# Replacements in a nanobody against a Loigolactobacillus NfeD-like protein

The target is the NfeD-like C-terminal domain-containing protein from Loigolactobacillus.

Target sequence: MNQSLDARLLGRHFIIDQTNEQGTISFFGIFYHFVANEPLKLGDEVVITAVTAEHLTVTKAESLLKF

Starting nanobody, numbered sequentially: EVQLVESGGGVVQPGGSLRLSCAASGFTSDLALDHWVRQAPGKGPEWVSSIFVDDGHTLYADSVKGRFTISRDNSKNTLYLQMNSLRPEDTALYYCARTVLIPIPGTGLTPITDYSSQGTLVTVSS

This is the structural model for those sequences.
Amino acid sequence: MNQSLDARLLGRHFIIDQTNEQGTISFFGIFYHFVANEPLKLGDEVVITAVTAEHLTVTKAESLLKF
Amino acid sequence: EVQLVESGGGVVQPGGSLRLSCAASGFTSDLALDHWVRQAPGKGPEWVSSIFVDDGHTLYADSVKGRFTISRDNSKNTLYLQMNSLRPEDTALYYCARTVLIPIPGTGLTPITDYSSQGTLVTVSS
């Protein structure tokens, strides 16, 4: 992935569903691989919190809260 | 810095309704989420609901889906929680919180979350 193009993805959010559950999602007609540091399940809302050359990193919206 | 002040708690019978408000003063950002969190007596905090500031997309814990509605009035910088069909297990101290996603050099965001300090008590009891 190109870092300058990919910076526009930061802060976007999406739902984990059957179309992306294998770890890919499309933006602007381009497929991106994504990973998380936490388990994901169908129905989770995630936010793109980092971009690297290899993948997007997503974080569950509820994990943004710290107790 | 953001100050969050919640209100609207009270005592209601099962099946009743309450509307909570959370007035925010200070910073607003498109890269933000507002949250409701509750803490029942003797339990840890429980996430209830969130709303994205940019598009108003909403999220709910399974325990409240269909009964609670989160919303914002952007002109007043105010967060709401409409609670319907209340049950005794909804009894808790309710807090609001705001997460702002701050860009960091490179290709990342860091979350900063502020919580309301006092909470507003909701008691559901016959």

All structures and changes in binding described here are predictions, not measurements.

## 1. p.Thr107Ile

Replacing Thr107 with isoleucine in the binder's CDR3 loop leaves computed binding about level. Threonine rests against target Val51, in a strand, and hydrogen-bonds to its backbone. Isoleucine has no hydroxyl and only grazes target Thr49 and Ala50. The contacts do not explain why this costs so little. Thr107 stays.

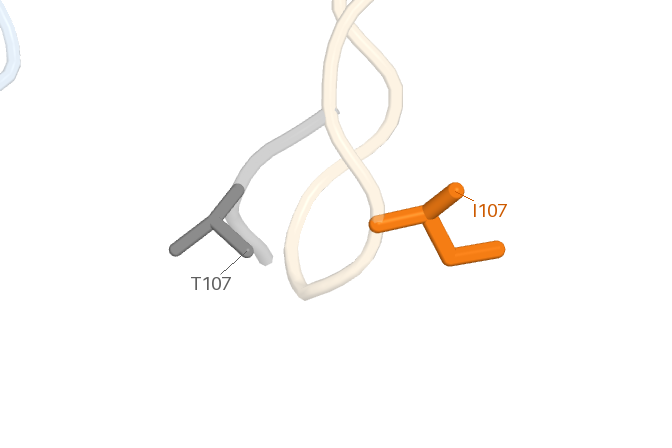
p.Thr107Ile, with the old binder overlaid on the new pose, the old side chain gray and the new orange; target residues, otherwise blue, are too distant to draw. Here and below, any dashes link polar atoms that lie close in one sampled model; a bond that most other predictions lack is treated as absent in the text.

## 2. p.Phe52Tyr + p.Tyr115Met

Computed binding goes down with this pair, which is dropped. In CDR2, Phe52 lies against target His13, Glu45, Val47 and Ala61, while the more polar tyrosine keeps only His13 and Val47. At the end of CDR3, Tyr115 touches target Leu65 and hydrogen-bonds to the Lys66 backbone; methionine meets target Phe67 instead. Either replacement could be responsible.

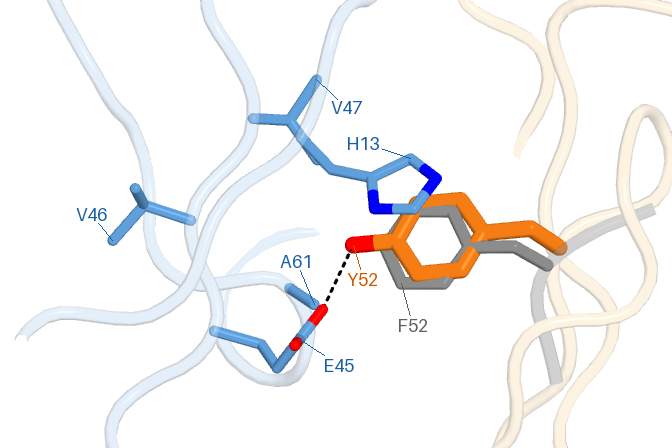
p.Phe52Tyr beside target His13, Glu45, Val47 and Ala61.

## 3. p.Gly108Asn

This CDR3 replacement is predicted to be harmless but brings no gain, so it is not kept. Like glycine, asparagine only brushes target Leu10, Thr49 and Ala50, and its amide apparently finds no partner.

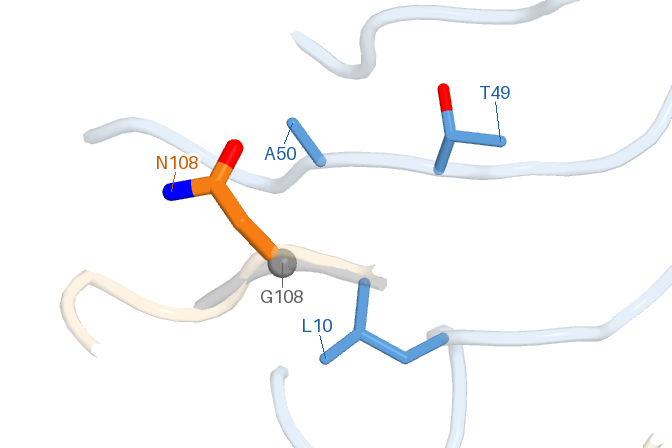
p.Gly108Asn near target Leu10, Thr49 and Ala50.

## 4. p.Phe52Leu + p.Leu109Arg

The pair is predicted to be very harmful and is discarded. No reliable binding arrangement emerges, leaving only the old contacts to reason from. The binder loses the ring that spans target His13 and Val47, and gains a charge where its Leu109 lay against hydrophobic target Leu10. Both are plausible costs.

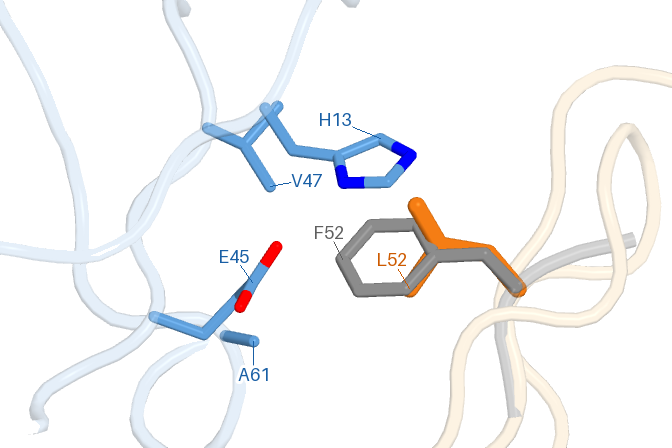
p.Phe52Leu overlaid on the earlier pose, with target His13, Glu45, Val47 and Ala61.

## 5. p.Leu33Gln + p.Thr99Ile + p.Leu101Asp

Computed binding goes down sharply, and the starting nanobody remains the best design so far. Binder Leu33 in CDR1 and Thr99 and Leu101 in CDR3 all originally touch Leu64, on a target helix. The variant cannot be placed with confidence. An amide and a carboxylate probably suit that leucine poorly, though no replacement is tested alone.

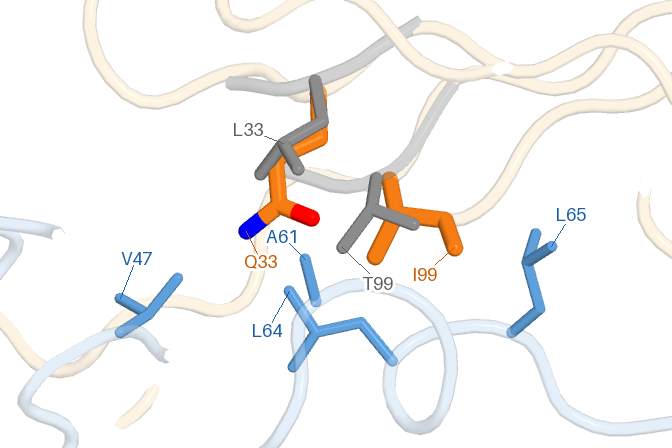
p.Leu33Gln + p.Thr99Ile overlaid on the earlier pose, with target Val47, Ala61, Leu64 and Leu65.

## 6. p.Tyr115Glu

Glutamate here is predicted to be harmless, but is not adopted. It only skims target Leu65 and gives up tyrosine's hydrogen bond to the target Lys66 backbone. Binder Trp47 also leaves target Leu65. These particular contacts with the target's tail therefore seem dispensable.

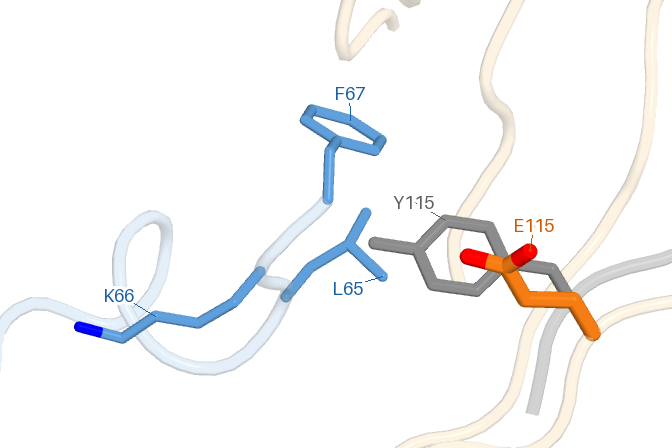
p.Tyr115Glu beside target Leu65, Lys66 and Phe67.

## 7. p.Gly108Asn + p.Leu109Thr + p.Thr110Leu

Computed binding goes up, making this the best design so far. The pose shifts, and binder position 110, previously without a lasting contact, takes over from 109. Leu110 nestles against target Leu10, Gly11 and Thr49 and pairs backbones with Thr49, while binder Thr109 scarcely reaches the target. Binder Asn108 now hydrogen-bonds to the target Val51 backbone.

CDR3 seems to have slid along the target strand by a residue. Asn108 alone made no difference in trial 3, so any benefit from it appears to depend on its neighbours.

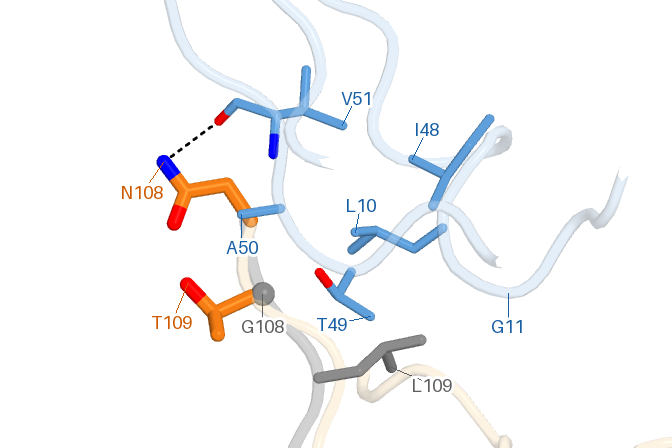
p.Gly108Asn + p.Leu109Thr with target Leu10, Gly11 and Ile48 through Val51.

## 8. p.Asp54Ser + p.Asn108Gly

Together these are predicted to be harmful, and neither is kept. In CDR2, serine loses the hydrogen bond that Asp54 makes to target His13. In CDR3, flexible glycine loses the backbone pairing with target Val51. The pose also moves, taking binder Phe52 off target Glu45 and Ala61. Either replacement, or both, may matter.

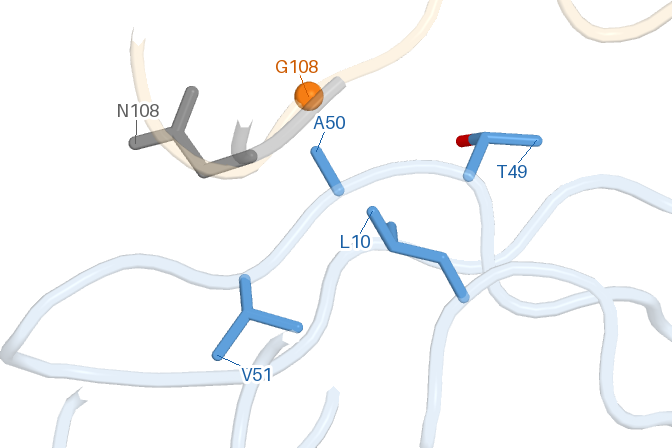
p.Asn108Gly near target Leu10, Thr49, Ala50 and Val51.

## 9. p.Thr109Met

With methionine at binder position 109, computed binding goes down steeply. Unlike threonine, it settles against target Leu10 and Thr49 and bonds to the Thr49 backbone, while binder Thr107 pairs with target Val51 again. This resembles the starting arrangement, suggesting that a hydrophobic residue at 109 competes with binder Leu110 for the same site. Thr109 stays.

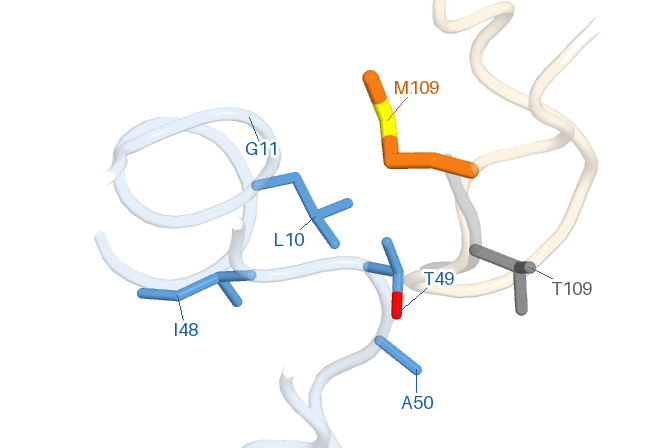
p.Thr109Met with target Leu10, Gly11, Ile48, Thr49 and Ala50.

## 10. p.Leu110Lys

This replacement is predicted to be very harmful and is rejected. Lysine keeps neither leucine's contacts with target Leu10, Gly11 and Thr49 nor its backbone hydrogen bond, and the binder repositions. Burying a charge against this largely nonpolar patch is probably too costly.

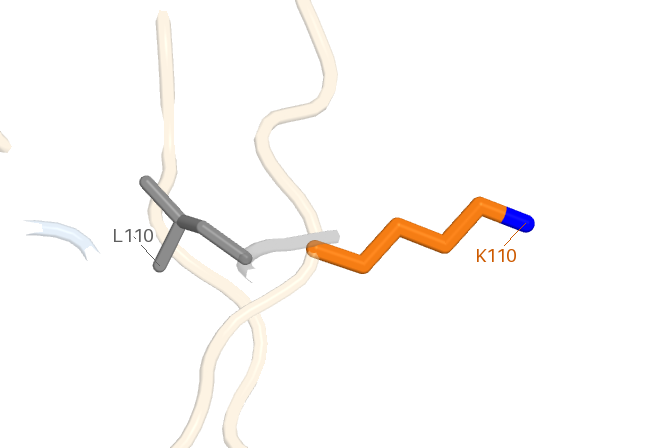
p.Leu110Lys, with the old binder overlaid on the new pose and no target residue near enough to draw.

## 11. p.Thr109Ile

Computed binding goes down by a large margin, so threonine is retained. Like methionine, isoleucine engages target Leu10 and Thr49, and binder Thr107 returns to target Val51. Isoleucine shares threonine's beta branching, so threonine's advantage more likely lies in its polarity or smaller size.

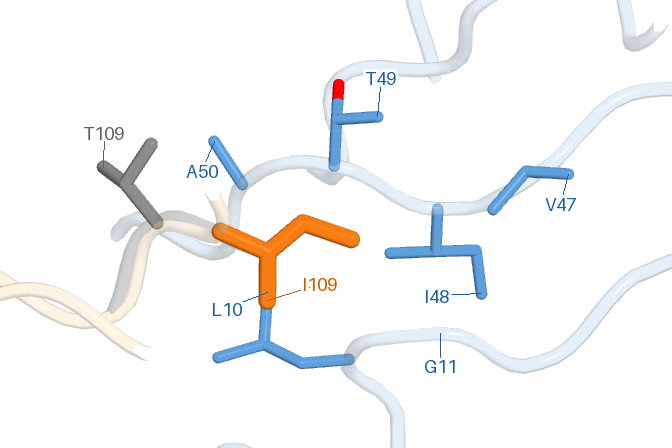
p.Thr109Ile with target Leu10, Gly11 and Val47 through Ala50.

## 12. p.Thr109Lys + p.Leu110Tyr + p.Ile112Gln

These CDR3 replacements are predicted to be strongly harmful and are dropped. Binder Tyr110 still touches target Thr49, but loses the backbone bond and the fit against target Leu10 and Gly11. Binder Lys109 only grazes the target, and Gln112 loses isoleucine's light touch on target Thr49 and Leu64. Tyrosine may be too bulky, though its effect is not isolated.

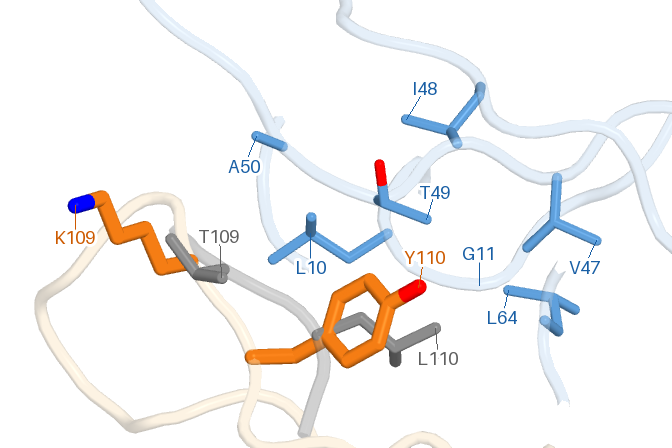
p.Thr109Lys + p.Leu110Tyr with target Leu10, Gly11, Thr49 and Leu64.

## 13. p.Leu59Val + p.Asp114Asn

The pair is predicted to be helpful and joins the best design so far. Just past CDR2, valine touches target Glu45 as leucine did. In CDR3, Asn114 keeps aspartate's contact with target Leu65 and adds a hydrogen bond to the target Leu64 backbone, plausibly because an amide can donate to a carbonyl. Binder Asp54 loses its bond to target His13. The gain cannot be assigned to either replacement alone.

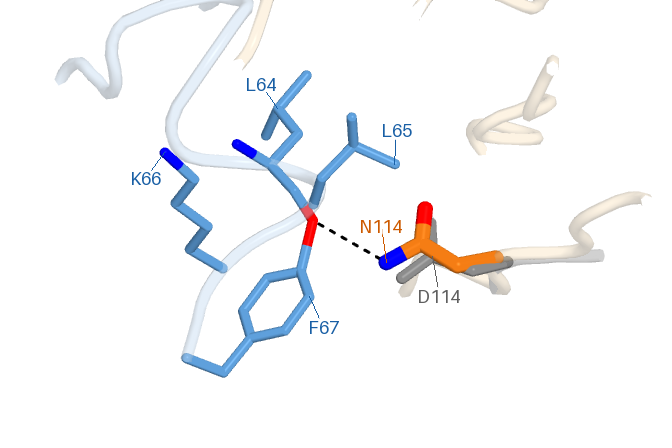
p.Asp114Asn beside target Leu64, Leu65, Lys66 and Phe67.

## 14. p.His57Ser

Computed binding goes up with this CDR2 replacement, which is carried forward. Histidine leans on target His13, whereas serine hardly reaches it or target Glu45. Meanwhile, binder Asp54 regains its hydrogen bond to His13, and binder Leu101 meets target Gly11. The smaller side chain may relieve crowding around the target histidine.

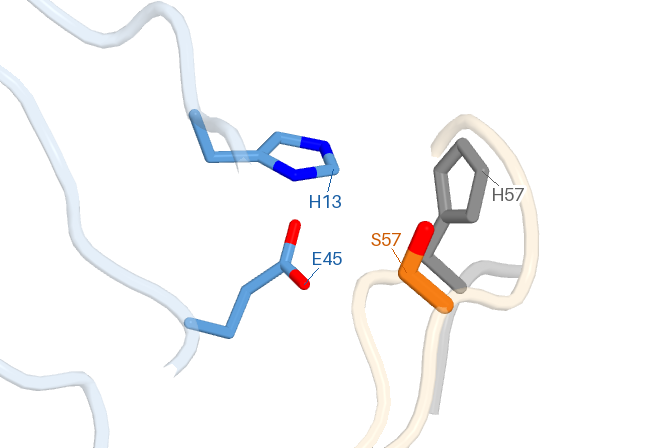
p.His57Ser near target His13 and Glu45.

## 15. p.Leu33Ile + p.Ile112Pro + p.Asn114Val

Computed binding goes down, and the set is discarded. Binder Leu33 fits against target Ala61 and Leu64, but isoleucine only brushes Val47 and Leu64. Binder Pro112 keeps target Leu64 and adds Lys66. Binder Val114 still touches target Leu65 but cannot make asparagine's side-chain hydrogen bonds, and its link to the Leu64 backbone disappears. The losses at 33 and 114 may outweigh the new contacts.

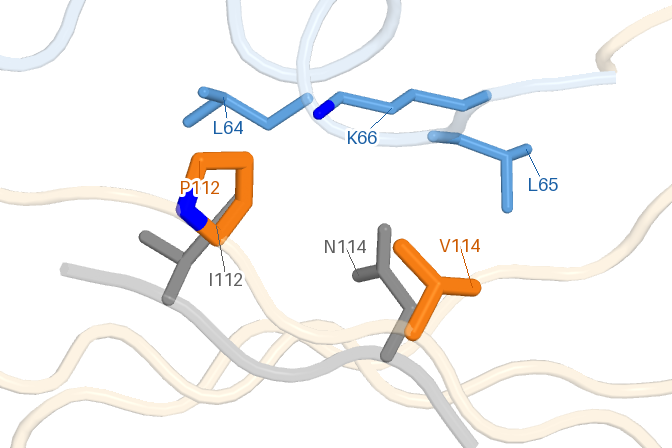
p.Ile112Pro + p.Asn114Val beside target Leu64, Leu65 and Lys66.

## 16. p.Val59Leu + p.Asn108Gly

Restoring these starting residues is predicted to be very harmful, so neither returns. Binder position 59 still touches target Glu45, and 108 still pairs backbones with target Val51. Binder Leu101 leaves target Gly11, but the contacts hardly explain so large a drop. Glycine's flexibility could contribute.

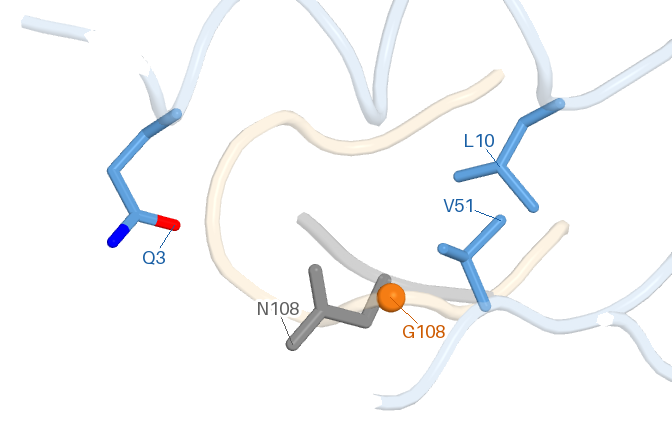
p.Asn108Gly near target Gln3, Leu10 and Val51.

## 17. p.Phe52Asn + p.Val59Arg

Computed binding goes down sharply, and the pair is rejected. No dependable pose is found. Arginine might seem to complement target Glu45, but the binder also loses the ring that covers target His13, Glu45, Val47 and Ala61. That loss is a likely cause, although arginine's bulk could also interfere.

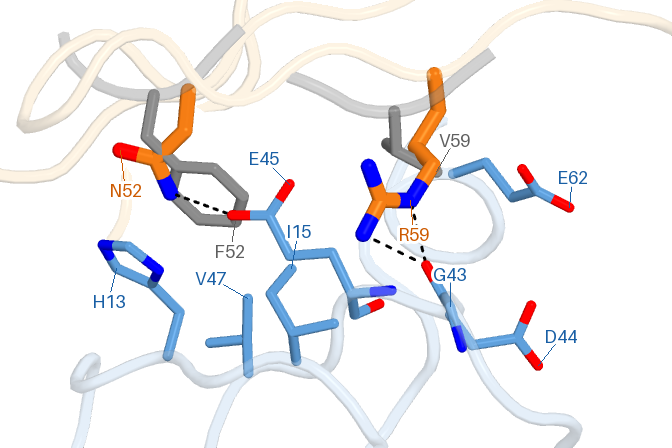
p.Phe52Asn + p.Val59Arg overlaid on the earlier pose, with target His13, Glu45, Val47 and Glu62.

## The resulting design and what the target wants

The best design overall comes from trial 14 and is predicted to bind far better than the start, with a confidently modelled interface. It carries p.His57Ser + p.Leu59Val + p.Gly108Asn + p.Leu109Thr + p.Thr110Leu + p.Asp114Asn.

Final sequence: EVQLVESGGGVVQPGGSLRLSCAASGFTSDLALDHWVRQAPGKGPEWVSSIFVDDGSTVYADSVKGRFTISRDNSKNTLYLQMNSLRPEDTALYYCARTVLIPIPGTNTLPITNYSSQGTLVTVSS

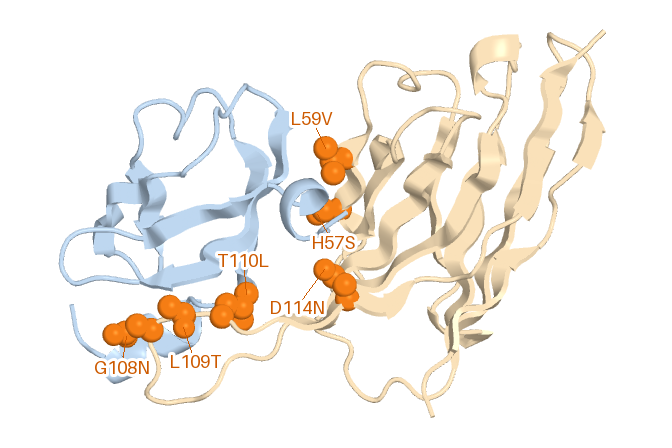
The final complex, with the target pale blue, the binder pale orange and side chains that differ from the start as orange spheres.

Along the target strand from Thr49 to Val51, the predictions favor backbone pairing through binder Asn108 and Leu110, with the leucine against target Leu10 and a small, polar Thr109 between them.

Around target His13, Glu45 and Val47, they favor binder Phe52, hydrogen-bonding aspartates at 54 and 55, a small serine at 57 and valine at 59. Every variant lacking Phe52 fares worse, though each also carries another replacement.

At target Leu64 to Phe67, the favored binder offers a mostly nonpolar surface from Leu33, His35, Val37, Pro45, Thr99 and Ile112, plus Asn114 to bond with the backbone.

The predictions argue against lysine at binder position 110 and, once Leu110 is present, a hydrophobic residue at 109. Less directly, they disfavor returning to glycine at 108 or exchanging the binder leucines near target Leu64 for polar residues.